Client: I have a nanobody designed against a DUF937 domain-containing protein from Alcaligenaceae, both numbered sequentially rather than by an antibody scheme.

Target: MTMSLLNSVLSRAASVVLGKDQKEQATLLTAFLQAVNQYPGGINGLLEAFKQGGLGAVVQSWMSQGENLPIAPAQLQQVLGHSMVDDLVSKTGLNQDSVLNHLSSLLPVVVDKIFSQNNNTVNDSGQVDMSQVMSTVFAMLTKK

Starting nanobody: EVQLVESGGGLVQAGGSLRLSCVASGIGADLDFMAWYRQPPGNERDWVATIILPLTVYADSVKGRFTVSRDNAKNTLYLQMNSLEPEDTATYYCWDEENKIWGQGTLVTVSS

Modelled complex:
Amino acid sequence: MTMSLLNSVLSRAASVVLGKDQKEQATLLTAFLQAVNQYPGGINGLLEAFKQGGLGAVVQSWMSQGENLPIAPAQLQQVLGHSMVDDLVSKTGLNQDSVLNHLSSLLPVVVDKIFSQNNNTVNDSGQVDMSQVMSTVFAMLTKK
Amino acid sequence: EVQLVESGGGLVQAGGSLRLSCVASGIGADLDFMAWYRQPPGNERDWVATIILPLTVYADSVKGRFTVSRDNAKNTLYLQMNSLEPEDTATYYCWDEENKIWGQGTLVTVSS
Repeated sequence: MTMSLLNSVLSRAASVVLGKDQKEQATLLTAFLQAVNQYPGGINGLLEAFKQGGLGAVVQSWMSQGENLPIAPAQLQQVLGHSMVDDLVSKTGLNQDSVLNHLSSLLPVVVDKIFSQNNNTVNDSGQVDMSQVMSTVFAMLTKK
Repeated sequence: EVQLVESGGGLVQAGGSLRLSCVASGIGADLDFMAWYRQPPGNERDWVATIILPLTVYADSVKGRFTVSRDNAKNTLYLQMNSLEPEDTATYYCWDEENKIWGQGTLVTVSS
């Protein structure tokens, strides 16, 4: 039903105050990208871990022009490991299920944006430029 | 309506310190999701730091030298700037991400 979809888009575009879910996603994304920058090889090393975990086609879909393949929270936890998930829980105050559910929804879109939008977002060492994230990528979350 | 007013800018020698203030006022004003940006003369506005509770995040160029803090009783966001360098010269702006409001800016000039 086209009216229902249009109303949803207009309502989210008109919001001037972040909802709790949007603030949680923004906080989690920030903590996640900081954690990725401490991962061996940065985001490139993490994406390689996904490929080695059998999720290469999934990751490749996020970095290409086509539709993004989904990732389940359990698959995400398997690749990230207990240590990274525990760190995100501690830094954000969210519980483990919320961390994994939010990341499973956010990660395909964020990776797509990072690799499709700007050559300067990720440096040669795989480090994500937080200035670029705060200035450009982060804005997409606050519009919902 | 939310309004942001920055203050505390001025002329300082390299190696010195300044504390900038951003007073938030109006219905709906809070300090939960705020940022500092700066605009060097003749350049675009650059991100400096963000507070998004419980996190505070800094640009690499200022990490270790600048600190964001809040005084909720005064509804004021602070930027403590230490070990200032000439490249820190800029107009500094406070940004409220929830309300999409900029302050007017306060000029910081760092002389060598």

How does it sit?

Consultant: Mostly against helices. The binder's F33, in CDR1, touches target A26 and F138, while framework W47 covers target M130, S131 and M134. In CDR2, I52, P54 and L55 lie along target A26, T27, T30, A31 and T92, and V57 meets target M134. In CDR3, E98 forms a salt bridge with target K23, and E97 and K100 hydrogen-bond to target T142. All structures and binding changes here are computed, not measured.

Client: With that as the template, what does the swap D32G do?

Consultant: It is expected to reduce affinity. D32, in CDR1, only grazes target K23, yet the candidate has no reliable pose. Glycine may loosen the loop or forfeit a weak charge attraction.

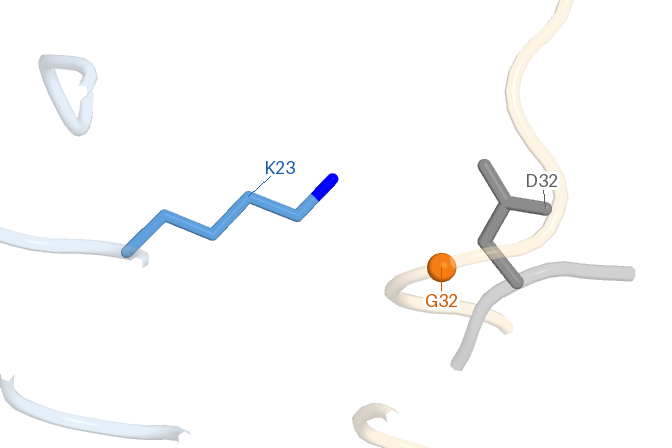
D32G near target K23, with the old side chain gray, the new one orange and target residues blue. These views use one predicted model apiece and draw its polar contacts as dashes; the text counts only contacts that most of the models share.

Client: And V57N/E97H?

Consultant: Predicted affinity is lower. A polar amide replaces the valine against target M134, and histidine replaces the glutamate bonded to target T142. No dependable pose emerges, and either swap could be responsible.

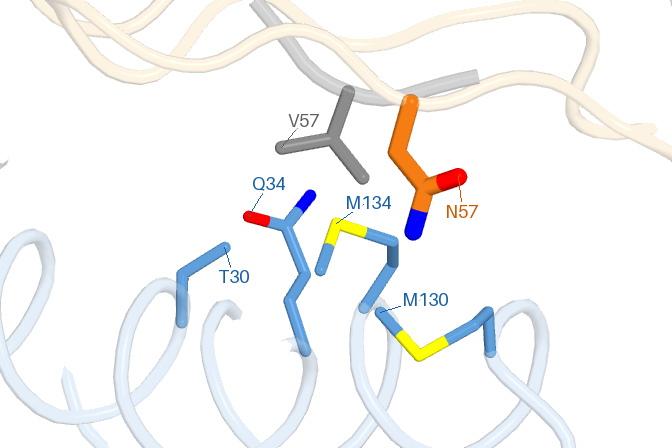
V57N with target T30, Q34, M130 and M134.

Client: What about V57F alone?

Consultant: This is expected to reduce affinity, and the placement is uncertain. Phenylalanine is hydrophobic like valine, so the space beside target M134 may simply suit a smaller side chain.

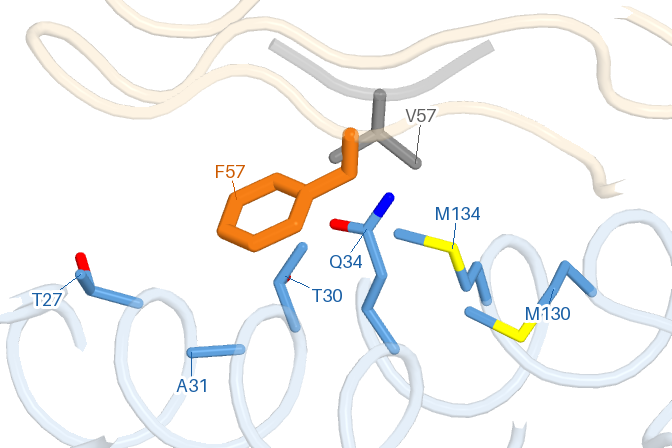
V57F with target T30, Q34, M130 and M134.

Client: How does D32K/T50V fare?

Consultant: Predicted affinity drops, with no trustworthy pose. Lysine brings a positive charge near target K23, which could repel it. T50, in CDR2, loses its hydroxyl but only brushes target M134 to begin with.

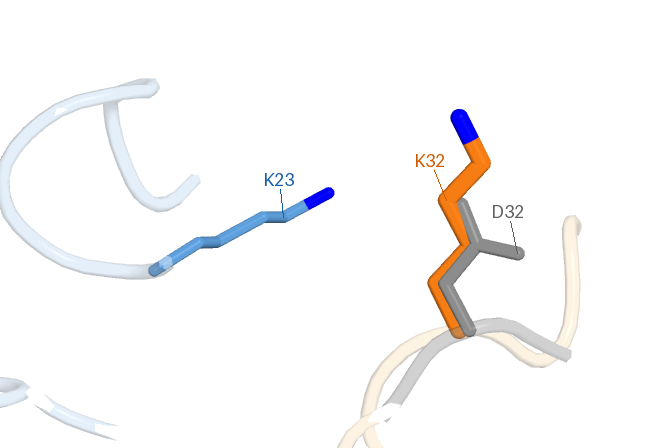
D32K near target K23, laid onto the template's pose.

Client: And L55I/E98Y?

Consultant: The pair is expected to reduce affinity. Isoleucine reshapes the side chain resting on target T27, T30 and A31, and tyrosine cannot keep the salt bridge to target K23. Without a settled pose, the charge loss is only a suspect.

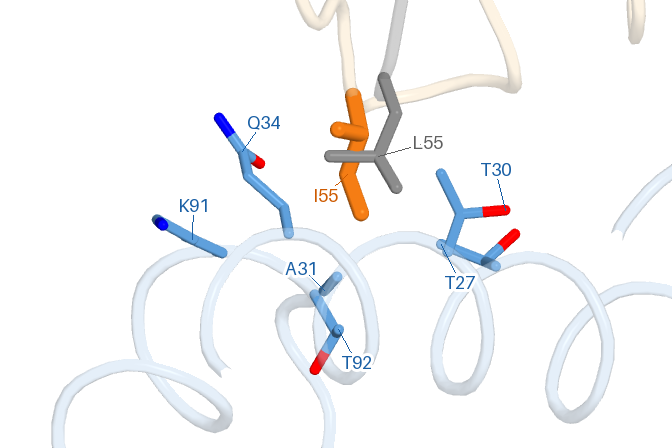
L55I with target T27, T30, A31 and K91.

Client: What happens with F33Y/T50V?

Consultant: Predicted affinity is lower. The ring against target A26 and F138 gains a hydroxyl, while position 50, near target M134, loses one. The docking is too uncertain to say which matters.

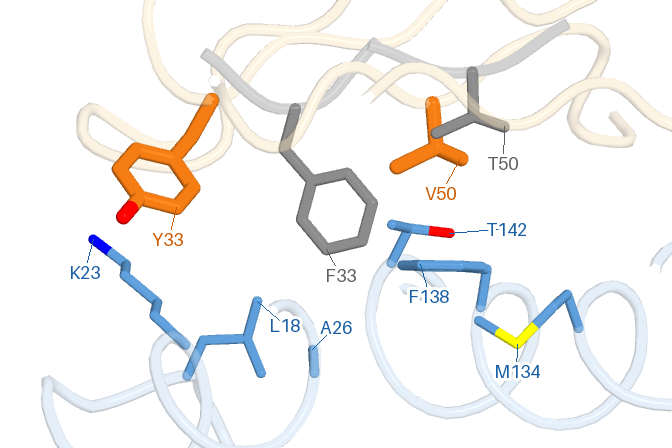
F33Y/T50V with target A26, M134 and F138.

Client: And L53H/E98D?

Consultant: Expect reduced affinity, again without a firm pose. L53, in CDR2, hardly reaches target T27. Aspartate keeps the charge at 98 but is shorter, so it may struggle to reach target K23.

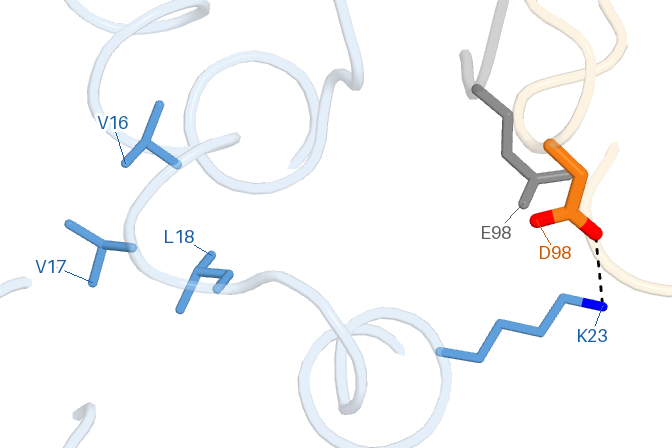
E98D with target L18 and K23.

Client: What does I52G do?

Consultant: It lowers predicted affinity and leaves the binding mode unresolved. Glycine removes the side chain lying on target A26 and T27, probably giving up useful hydrophobic packing.

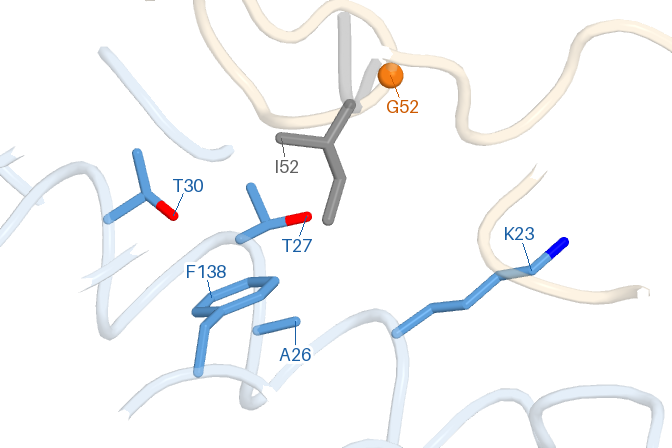
I52G with target A26, T27 and T30, laid onto the template's pose.

Client: And F33H/L55G?

Consultant: Predicted affinity falls, and no convincing pose appears. The ring at target A26 and F138 becomes more polar, and the leucine on target T27, T30 and A31 disappears. Both plausibly thin the hydrophobic face. The starting design remains the template.

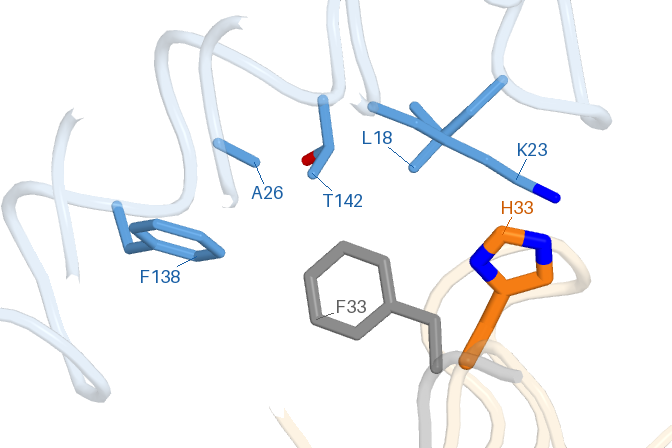
F33H with target A26 and F138, laid onto the template's pose.

Client: What about P54N?

Consultant: It is expected to enhance affinity greatly. P54 rests on target T92, whereas asparagine holds no steady contact. The pose shifts: binder F33 gains target K23 and I52 gains target T30 and M134, though W47 loses M134. Removing proline's backbone constraint perhaps lets CDR2 settle differently. This candidate becomes the template.

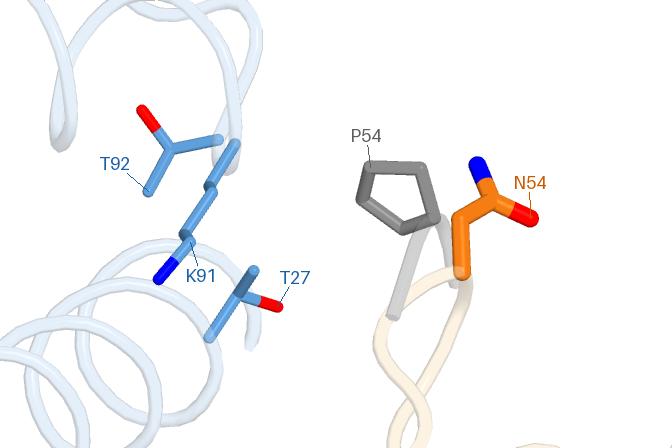
P54N with target T27, K91 and T92.

Client: From there, L55I/E97P?

Consultant: Predicted affinity is higher, so both carry forward. Position 55 goes from touching target T27, T30, A31 and K91 to A31 alone, and position 97 keeps target F138 but leaves M134. As the pose shifts, binder A35 and Y37 gather on F138. Binder F33 trades target L18 and A26 for L141, and D32 loses a salt bridge to target K23. Better burial of F138 may outweigh those losses, though neither swap is tested alone here.

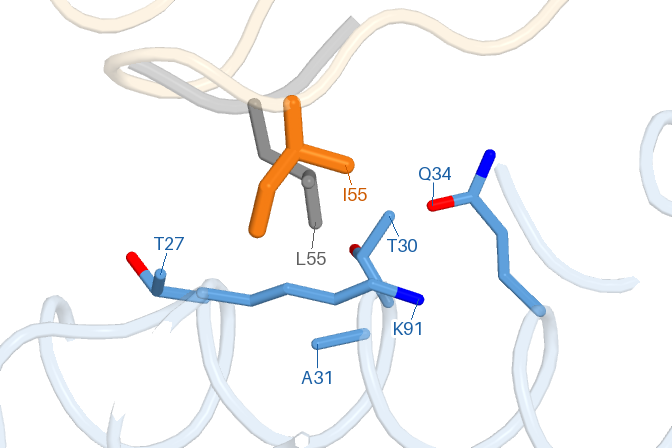
L55I with target T27, T30, A31 and K91.

Client: And F33Y/L53S?

Consultant: This is expected to enhance affinity and gives the new template. Tyrosine keeps phenylalanine's contacts with target K23 and L141, and serine, like leucine, just skims target T27. The visible gain is a salt bridge from binder D30 to target K23, which I can't assign to either swap.

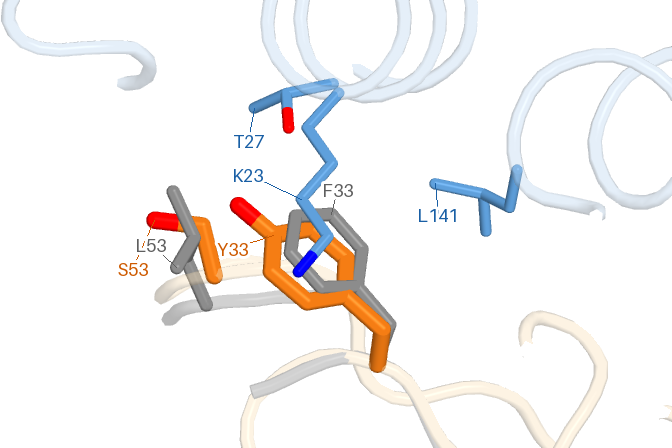
F33Y/L53S with target K23, T27 and L141.

Client: What if P97E restores the glutamate?

Consultant: Predicted affinity is much lower. Glutamate still touches target F138 but lacks the backbone hydrogen bond that P97 now makes to target T142. Binder Y37 and W47 leave F138, although I52 reaches it, and the D30 salt bridge goes. Proline probably holds CDR3 in shape and suits an aromatic neighbour better than a charge does.

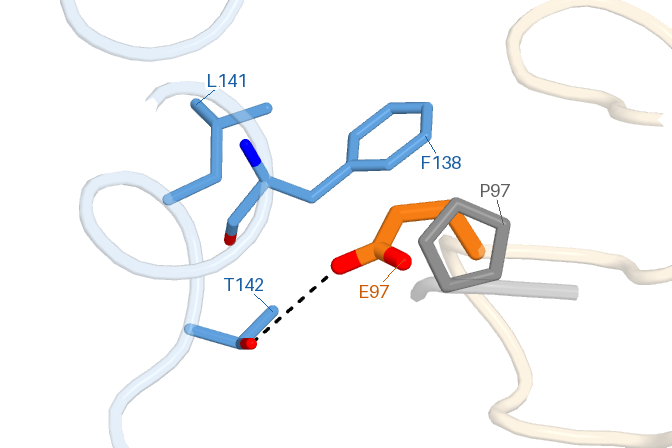
P97E with target F138, L141 and T142.

Client: And Y33F/P97D?

Consultant: That is expected to reduce affinity sharply, with no credible pose. The ring at target K23 and L141 loses its hydroxyl, and an acid again replaces the proline at target F138 and T142. The latter is the likelier cause, given P97E.

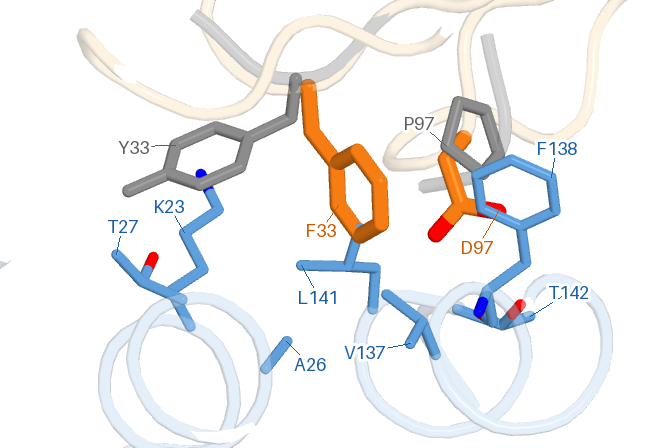
Y33F/P97D with target K23, F138, L141 and T142, laid onto the template's pose.

Client: How about Y33I/A35F?

Consultant: Predicted affinity goes down. Isoleucine keeps target K23 and L141, and phenylalanine at 35, in CDR1, adds target M134 to alanine's F138 contact. Binder P97 also gains L141. But binder W47 and T50 lose F138, and the D30 salt bridge breaks. The new ring may crowd out its neighbours.

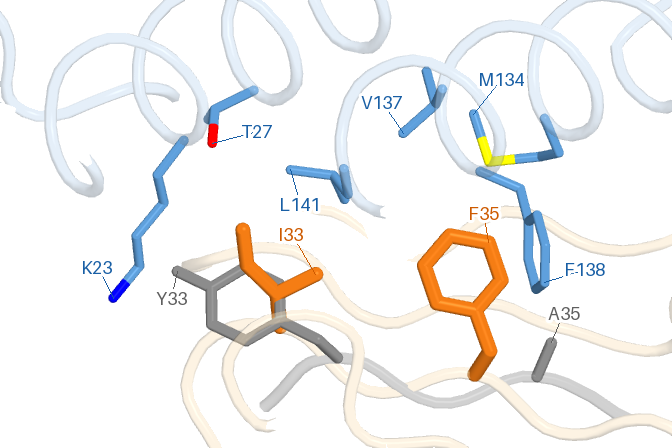
Y33I/A35F with target K23, M134, F138 and L141.

Client: And A35I by itself?

Consultant: A large reduction in affinity is expected, and the pose is no longer reliable. Alanine sits directly against target F138, where a branched side chain may not fit. The Y33I/A35F candidate does keep a pose, so shape may matter as well as size.

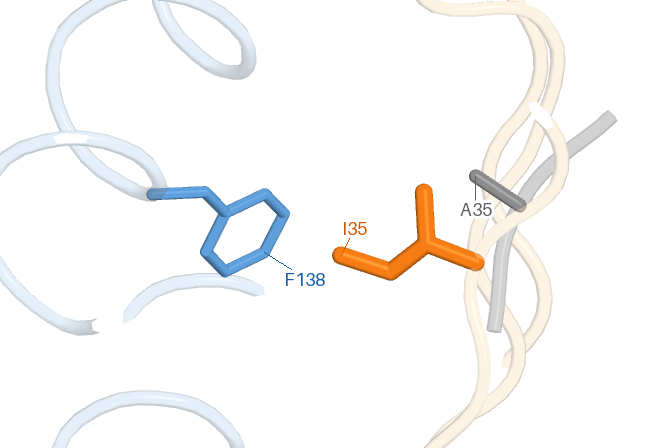
A35I beside target F138.

Client: What about Y33F/P97E?

Consultant: Predicted affinity is far lower. The pose shifts, with position 33 moving from target K23 and L141 to A26, and glutamate barely reaching target F138 and T142. Binder A35, Y37 and W47 all let go of F138. New contacts, from binder D32, I52 and V57 to target K23, A26 and Q34 respectively, apparently don't compensate. P97E alone also brings a large drop, so the role of Y33F is unclear.

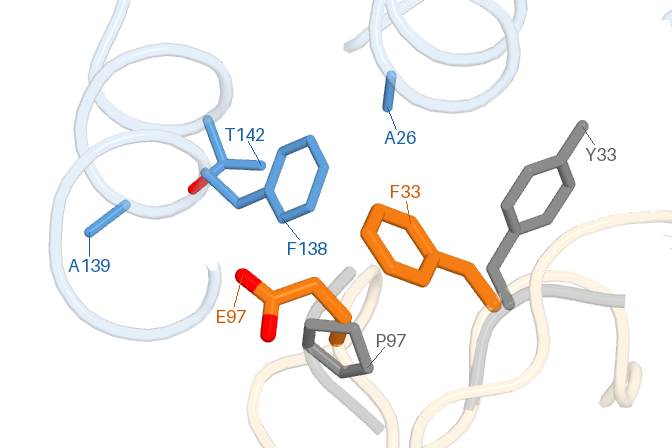
Y33F/P97E with target A26, F138 and T142, the template laid onto the new pose.

Client: And S53T/N99K?

Consultant: It is expected to reduce affinity. Threonine grazes target T27 as serine does. N99, in CDR3, brushes target K143, while lysine finds no lasting partner, possibly through charge repulsion. The binder also loses D30's salt bridge, W95's packing on target F138 and P97's bond to target T142.

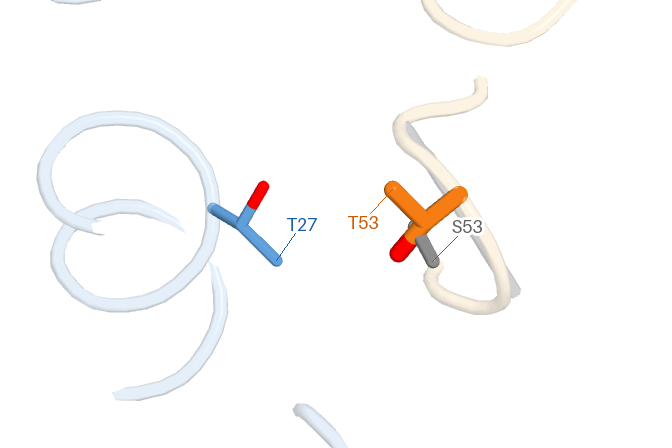
S53T beside target T27.

Client: Which design is best overall?

Consultant: The standing template, carrying F33Y/L53S/P54N/L55I/E97P. Its predicted affinity is far higher than the starting design's, and its interface is modelled with confidence.

Final nanobody: EVQLVESGGGLVQAGGSLRLSCVASGIGADLDYMAWYRQPPGNERDWVATIISNITVYADSVKGRFTVSRDNAKNTLYLQMNSLEPEDTATYYCWDPENKIWGQGTLVTVSS

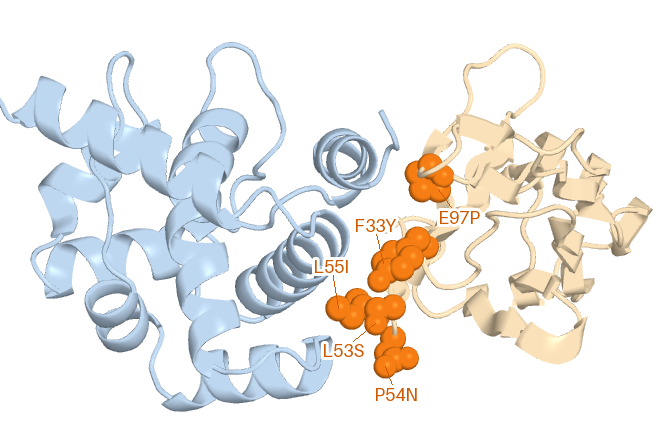
The final complex, with the target pale blue, the binder pale orange and side chains that differ from the start as orange spheres.

Client: So what does this target want?

Consultant: The predictions favor enclosing target F138 with the binder's aromatic Y37, W47 and W95, alongside compact A35, T50 and P97. Binder W47, T50 and V57 cover the patch at target M130 and M134, while aliphatic I52 and I55 rest on target T27, T30 and A31. Binder Y33 spans target K23 and L141.

Around that core, they favor acids at binder 30 and 98 to pair with target K23, and backbone hydrogen bonds from binder T56, P97 and E98 to target Q34, T142 and K143 respectively. Asparagine is preferred to proline at binder 54, even without a steady contact.

They disfavor an acid at binder 97 in the final pose and bulk at 35. Less certainly, since those candidates lack reliable poses, they argue against glycine at 32 or 52 and a large ring at 57.